The target is an MmcQ/YjbR family DNA-binding protein from Microbacteriaceae.

Target sequence: MSVDQDNDVLVTSDGLRARGRLFAFMDGNDLVVALPEARARDLIQRAVGYEFEATGHPGRAWVRIRDRQLWSELAREAHEYVGEPPVGGDS

Starting nanobody, numbered sequentially along the chain: QVQLVESGGGLVQAGDSLRLSCAASGRTSSIIAMGWFRQAPGKERERVASIVLKIGFIDYADSVKGRFTISRDNAKRTLYLQMNTLKPEDTAVYYCAAKDTGEVTYWGQGTQVTVSS

Every structure and outcome here is a computed prediction, and nothing has been measured.

What happens when the binder takes the substitution E103->D in CDR3? The variant ranks higher than the starting design and becomes the reference, the design on which the next variant is built and judged. Like the glutamate, D103 rests against the target's T12 and S13 and hydrogen-bonds to S13, including its backbone. In CDR2, binder V52 newly reaches target V11, and binder I55 reaches target M26. The shorter, less flexible side chain may make the same bonds while letting the binder sit closer.

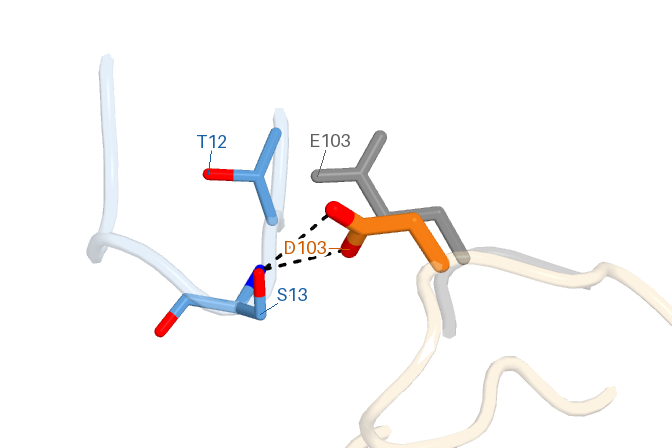
E103->D beside target T12 and S13, with the old side chain gray, the new one orange and target residues blue. Only one of the repeated predictions is pictured each time, with dashes for its possible hydrogen bonds; the text goes by what most predictions agree on, which may be fewer bonds.

How does I32->L/K54->H/I55->V/D59->E, spanning CDR1 and CDR2, compare? It is predicted to bind far worse, and the model cannot place it reliably on the target. In the reference, I32 touches target V11, K54 lies along M26, I55 meets M26, L31 and W71, and D59 hydrogen-bonds to the V9 backbone. Even mild changes of shape may add up across a close-fitting surface, though no single substitution can be blamed.

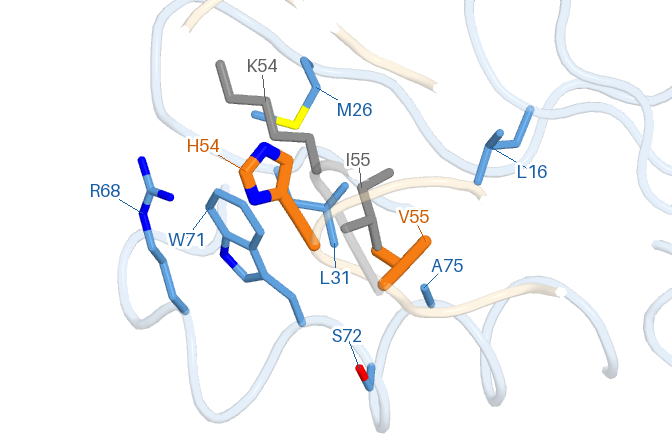
I55->V and K54->H near target L16, M26, L31 and W71.

What does I32->H/F57->N do? The result is a large predicted loss, with no dependable binding pose. The reference's F57, in CDR2, sits among target V9, L16 and F23 and the helix residues A75, R76 and H79. A small, polar asparagine would fill this largely nonpolar pocket poorly, although histidine replacing the isoleucine next to target V11 could also contribute.

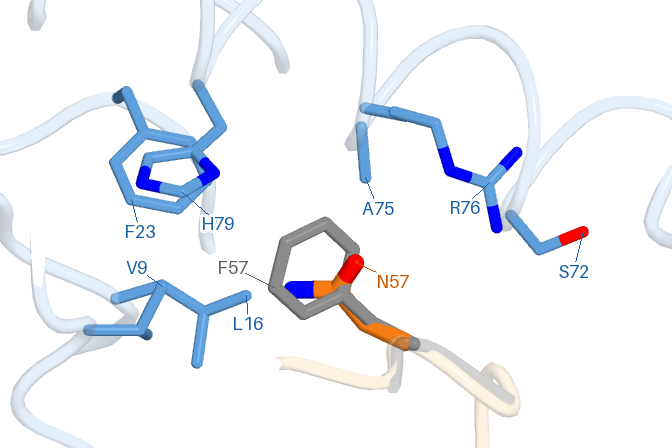
F57->N overlaid on the reference pose, among target V9, L16, F23, A75, R76 and H79.

Next comes I32->P/A33->T/I55->P/F57->Y: where does it rank? It ranks far lower, and its placement is uncertain. Binder I32 and A33 both meet target V11 in the reference, and I55 covers the hydrophobic patch around L31. The prolines could distort CDR1 and CDR2, while tyrosine keeps the ring at 57 but adds a hydroxyl that needs room and a partner. These effects cannot be separated.

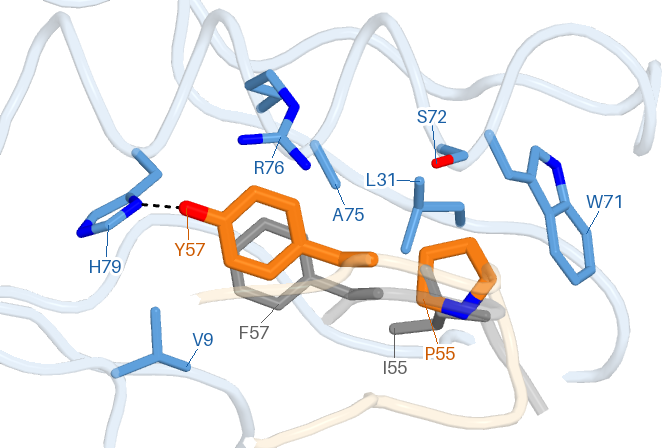
F57->Y and I55->P near target V9, L31, W71, A75 and R76.

What is the effect of S29->D/K54->E/G102->S/D103->E, which involves all three CDRs? The predicted effect is negative. Binder positions 29 and 102 have no lasting contact before or after, and E54 still lies along target M26. E103 keeps the hydrogen bonds to target S13 but fits against it less closely, and binder V52 loses V11 while I55 picks up L16. This partly reverses the first variant's changes and fits a preference for aspartate at 103, though the other substitutions may matter too.

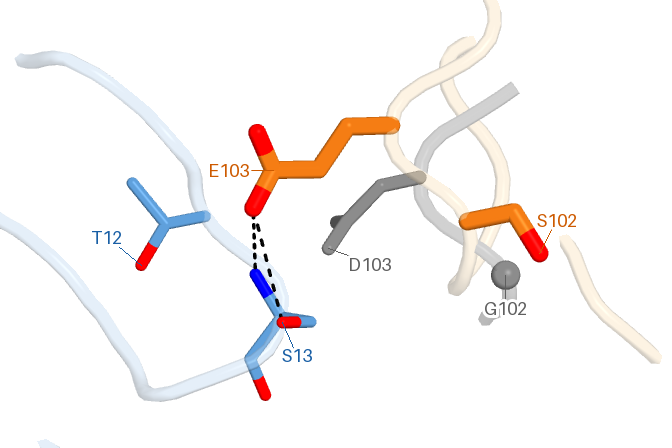
D103->E and G102->S beside target T12 and S13.

How does the single CDR2 substitution I58->P fare? By the model, it is less likely to bind. I58 has no steady contact in the reference, whereas P58 makes a backbone hydrogen bond to target R76, and binder G56 makes another to S72. Binder I55, however, leaves target M26. The contacts do not clearly explain the result, but they show that added hydrogen bonds need not improve a design.

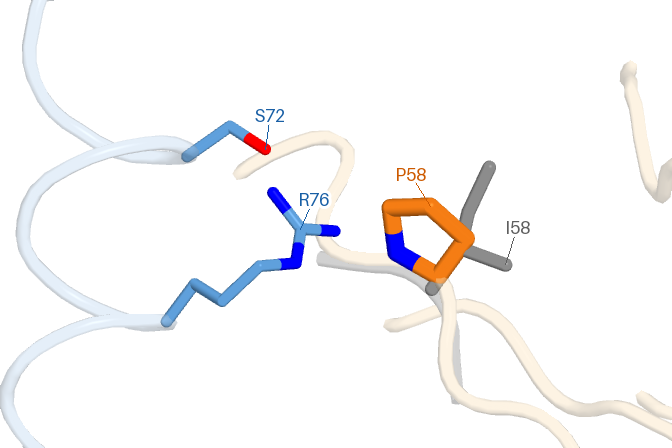
I58->P with target S72 and R76.

Where does K54->N/I55->Q/F57->G/D103->N land? It falls far below the reference, and no convincing complex emerges. Polar amides replace the side chains that meet target M26, L31 and W71, glycine removes the ring beside F23, and position 103 loses its charge next to S13. Stripping so much nonpolar surface from CDR2 is a plausible cause.

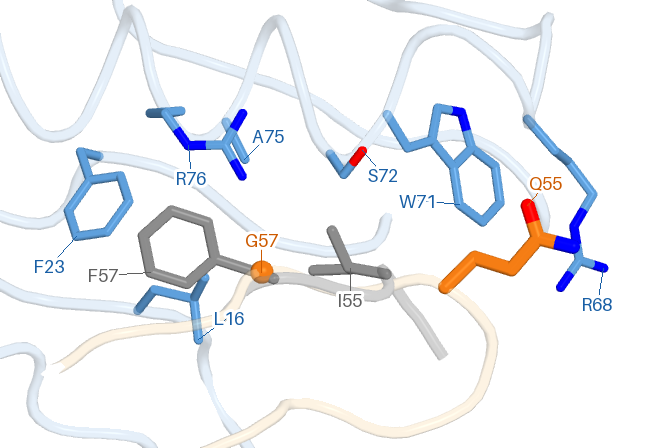
F57->G and I55->Q superimposed on the reference pose, near target L16, F23, W71 and A75.

What follows from G56->P, within CDR2? A predicted loss follows. The glycine only grazes target S72, while proline presses against W71 and S72 and makes a backbone hydrogen bond to the latter. Its neighbors rearrange: binder K54 loses target M26, and I55 exchanges W71 for L16 and F25. In CDR1, I32 gains target T12. Proline restricts the backbone, so its own contacts may come at the cost of the loop's overall fit.

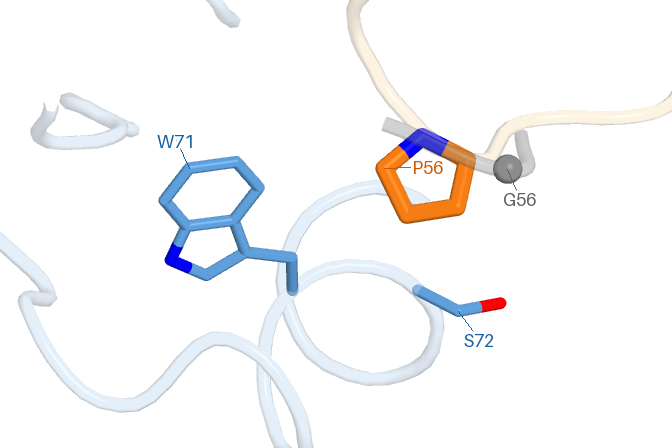
G56->P beside target W71 and S72.

And what of I55->F/G56->D in the same loop? It ranks about level with the reference, which is retained. F55 keeps target L31 and W71 and trades M26 for the helix residues S72 and A75, while binder F57 loses H79. D56, like the glycine, only brushes S72. The patch seems to accept a larger hydrophobic residue at 55, with no net benefit in this pairing.

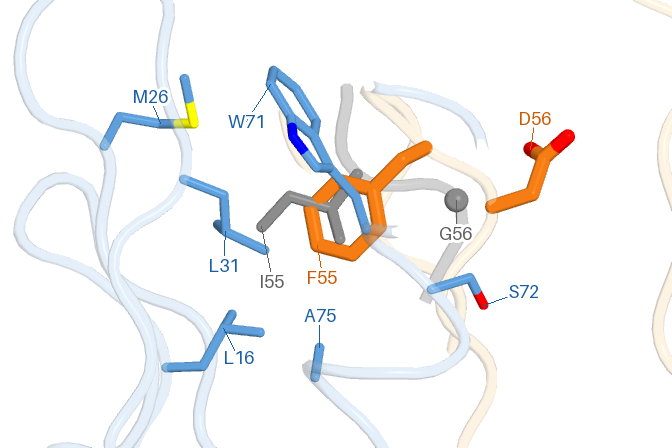
I55->F and G56->D near target M26, L31, W71, S72 and A75.

How does the model judge K99->L/T101->D in CDR3? The pair is predicted to bind better and becomes the new reference. K99 hydrogen-bonds to the backbone of target V11, whereas L99 makes nonpolar contact with that residue. Position 101 only skims target S13 in either form. In CDR1, I32 gains S13 and A33 loosens from V11. Leucine against an exposed valine is a sensible match that avoids holding a charge at the interface, but D101 may share the credit.

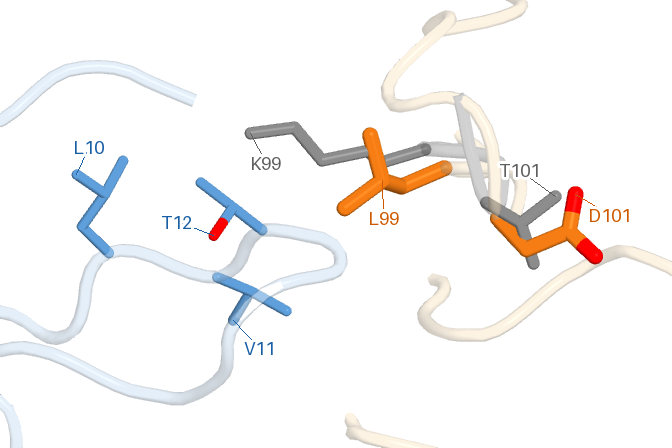
K99->L and T101->D near target L10, V11 and T12.

What comes of V52->M/F57->L/D59->K/L99->D? The predicted effect is strongly negative, and the binder finds no reliable position. Methionine is bulkier than the valine that fits against target V11 and L16, leucine lacks the flat ring of F57, and aspartate puts a charge where L99 meets V11. Lysine at 59 would remove a possible repulsion from target D8, but any such benefit fails to rescue the combination.

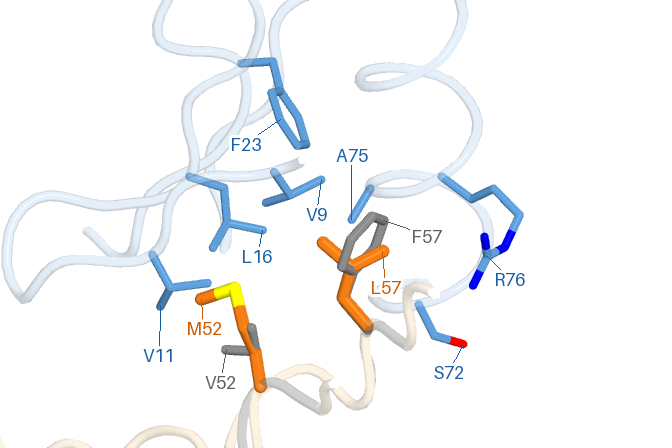
F57->L and V52->M overlaid on the reference pose, near target V9, V11, L16 and F23.

How does A33->P/F57->M perform? It is much less likely to bind, by the model, which offers no trustworthy pose. A33 has only a faint contact with target V11, but proline there could disturb the binder's backbone at the end of CDR1. Methionine is hydrophobic yet flexible, and may not fill the space between target F23 and the helix as a rigid ring does. Either change could be responsible.

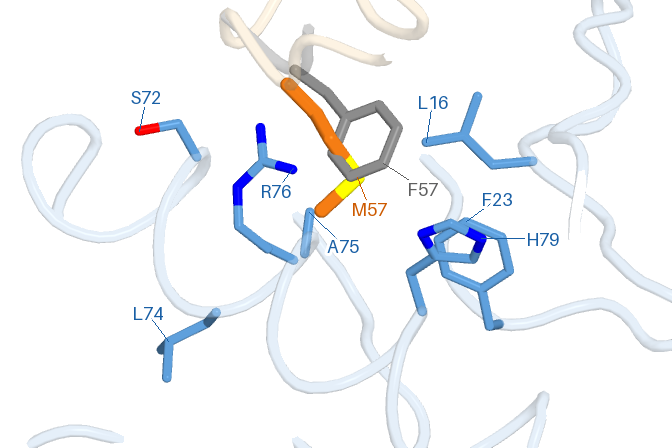
F57->M placed on the reference pose, among target L16, F23, A75, R76 and H79.

What does K54->R/G56->D/I58->P/T105->W bring? It brings a predicted gain, and all four substitutions pass into the new reference. R54 keeps the lysine's contact with target M26 and adds hydrogen bonds to N29 and the G28 backbone, despite lying near the like-charged R68. D56 makes a backbone hydrogen bond to target S72, and position 58 retains the one to R76 that the preceding reference also shows. Position 105 stays clear of the target.

Elsewhere, binder A33 regains target V11, I32 loosens from S13, and I55 gives up M26 and a backbone bond to S72. Arginine's long reach and several hydrogen-bond donors make it an attractive explanation, especially as I58->P alone ranked lower earlier, but no variant isolates it.

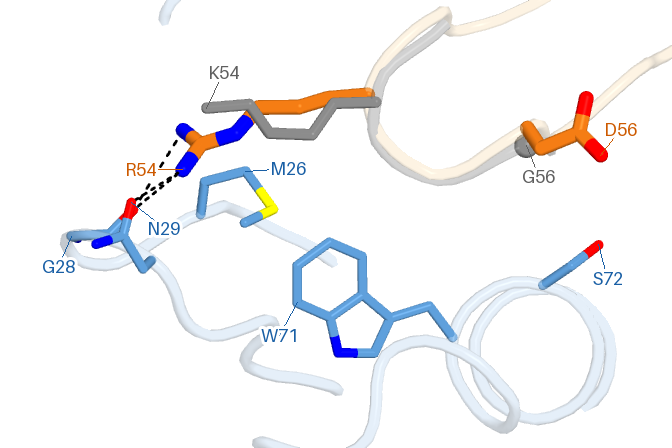
K54->R and G56->D with target M26, G28, N29, W71 and S72.

Where does R54->V/F57->W stand against this reference? It ranks much lower. V54 touches target M26 and W71 but cannot hydrogen-bond to G28 and N29. W57 keeps target F23, A75, R76 and H79 and bonds to S72, yet loses V9 and L16. The whole binder shifts: I55 gains target L16 and A75, A33 leaves V11, and framework R47 swaps its salt bridge with D8 for a bond to the D4 backbone. Tryptophan may be too large to seat as phenylalanine does, though the missing arginine could also matter.

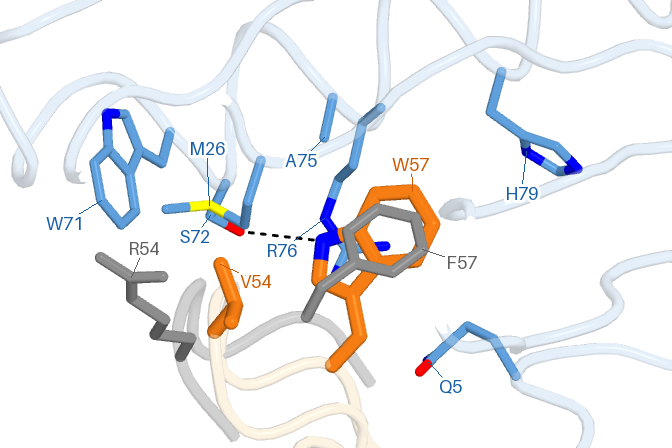
F57->W and R54->V near target M26, W71, S72, A75, R76 and H79.

What is the outcome of F57->G on its own? The predicted loss is large, and the model no longer settles on a pose. Glycine has no side chain to bridge target V9, L16 and F23 to the helix, and it also makes the loop more flexible. With nothing else changed, this variant points directly to F57 as an anchor.

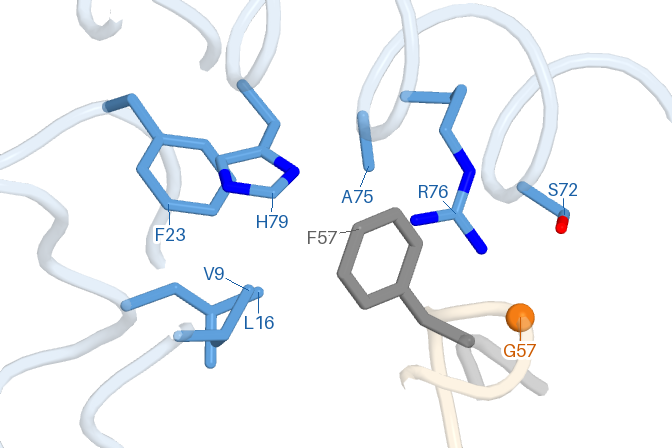
F57->G overlaid on the reference pose, among target V9, L16, F23, A75, R76 and H79.

How does I32->N/V52->F/F57->E/L99->E rank? It comes out far lower, with no well-defined placement. I32 only brushes the target, but V52, F57 and L99 supply much of the nonpolar contact. The glutamates would put charges into the F23 pocket and against target V11, and phenylalanine at 52 may crowd V11 and L16. Their individual costs are unknown.

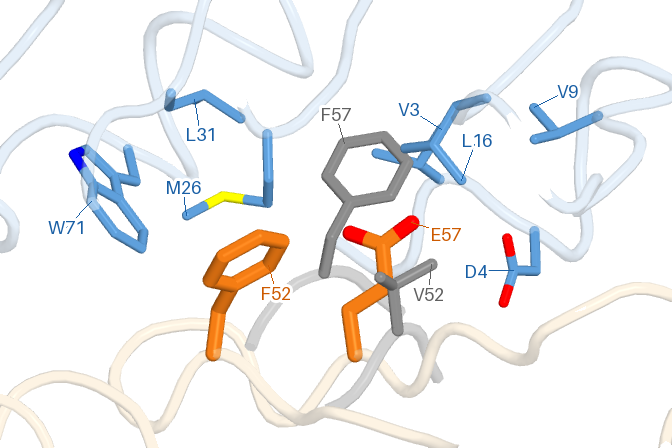
F57->E and V52->F near target V9, L16, M26, L31 and W71.

What about F57->I alone? This variant is predicted to bind much worse and lacks a credible pose. Isoleucine is hydrophobic, but it is smaller and branches close to the backbone, so it probably cannot span the pocket from target L16 and F23 to H79. Hydrophobicity alone appears insufficient here; shape and reach seem to count too.

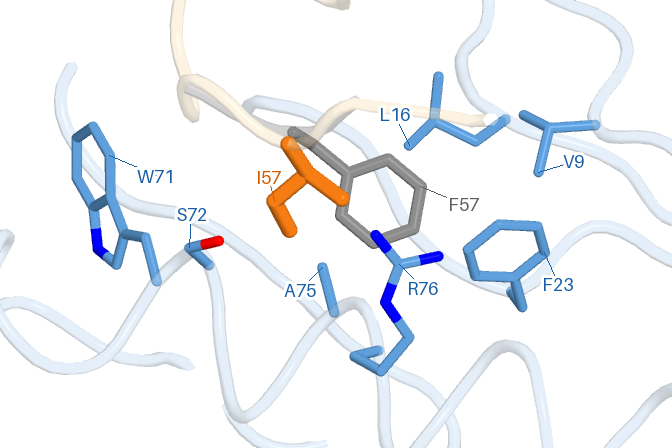
F57->I superimposed on the reference pose, among target V9, L16, F23, A75 and R76.

What does the model make of V52->D/P58->F/L99->Y/D103->V? The effect on predicted binding is sharply negative, and the pose is unresolved. Aspartate brings a charge to target V11 and L16, tyrosine adds bulk beside V11, and valine cannot make side-chain hydrogen bonds to S13. Replacing P58 could also alter the backbone that bonds to target R76. Any of these might contribute.

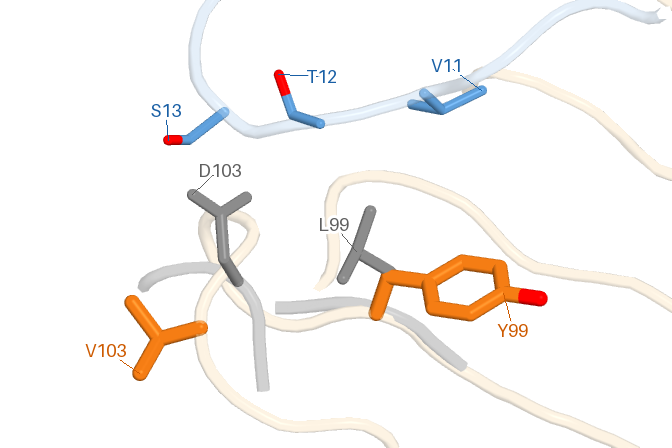
D103->V and L99->Y overlaid on the reference pose, beside target V11, T12 and S13.

The best design overall carries K54->R/G56->D/I58->P/K99->L/T101->D/E103->D/T105->W. It ranks far higher than the starting nanobody, and its interface is predicted with confidence.

Final sequence: QVQLVESGGGLVQAGDSLRLSCAASGRTSSIIAMGWFRQAPGKERERVASIVLRIDFPDYADSVKGRFTISRDNAKRTLYLQMNTLKPEDTAVYYCAALDDGDVWYWGQGTQVTVSS

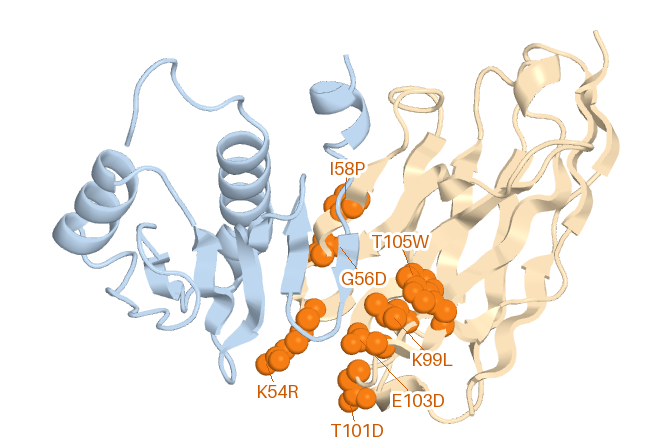
The final complex, with the target pale blue, the binder pale orange and side chains that differ from the start as orange spheres.

Above all, the predictions favor phenylalanine at binder position 57, in the pocket formed by target V9, L16, F23, A75, R76 and H79. Every variant replacing it ranks far lower, although only glycine and isoleucine are tested alone. Around this anchor they favor nonpolar side chains: I55 against target L31 and W71, with phenylalanine apparently tolerated, V52 against V11 and L16, and A33 and L99 against V11.

At the rim, the predictions favor polar partners, most clearly aspartate over glutamate at 103 for target S13. The best design also has R54 reaching target G28 and N29, framework R47 forming a salt bridge with D8, and D59 bonding to the V9 backbone and pairing with R76. Positions 56 and 58 bond to the target helix through their backbones, while D101 and W105 have no demonstrated role.

The predictions argue against replacing F57, placing proline at 56, or assuming that proline at 58 helps by itself. More tentatively, since the evidence comes from combined substitutions, they disfavor charges facing the target's nonpolar patches, extra bulk at 52, and proline at 32, 33 or 55.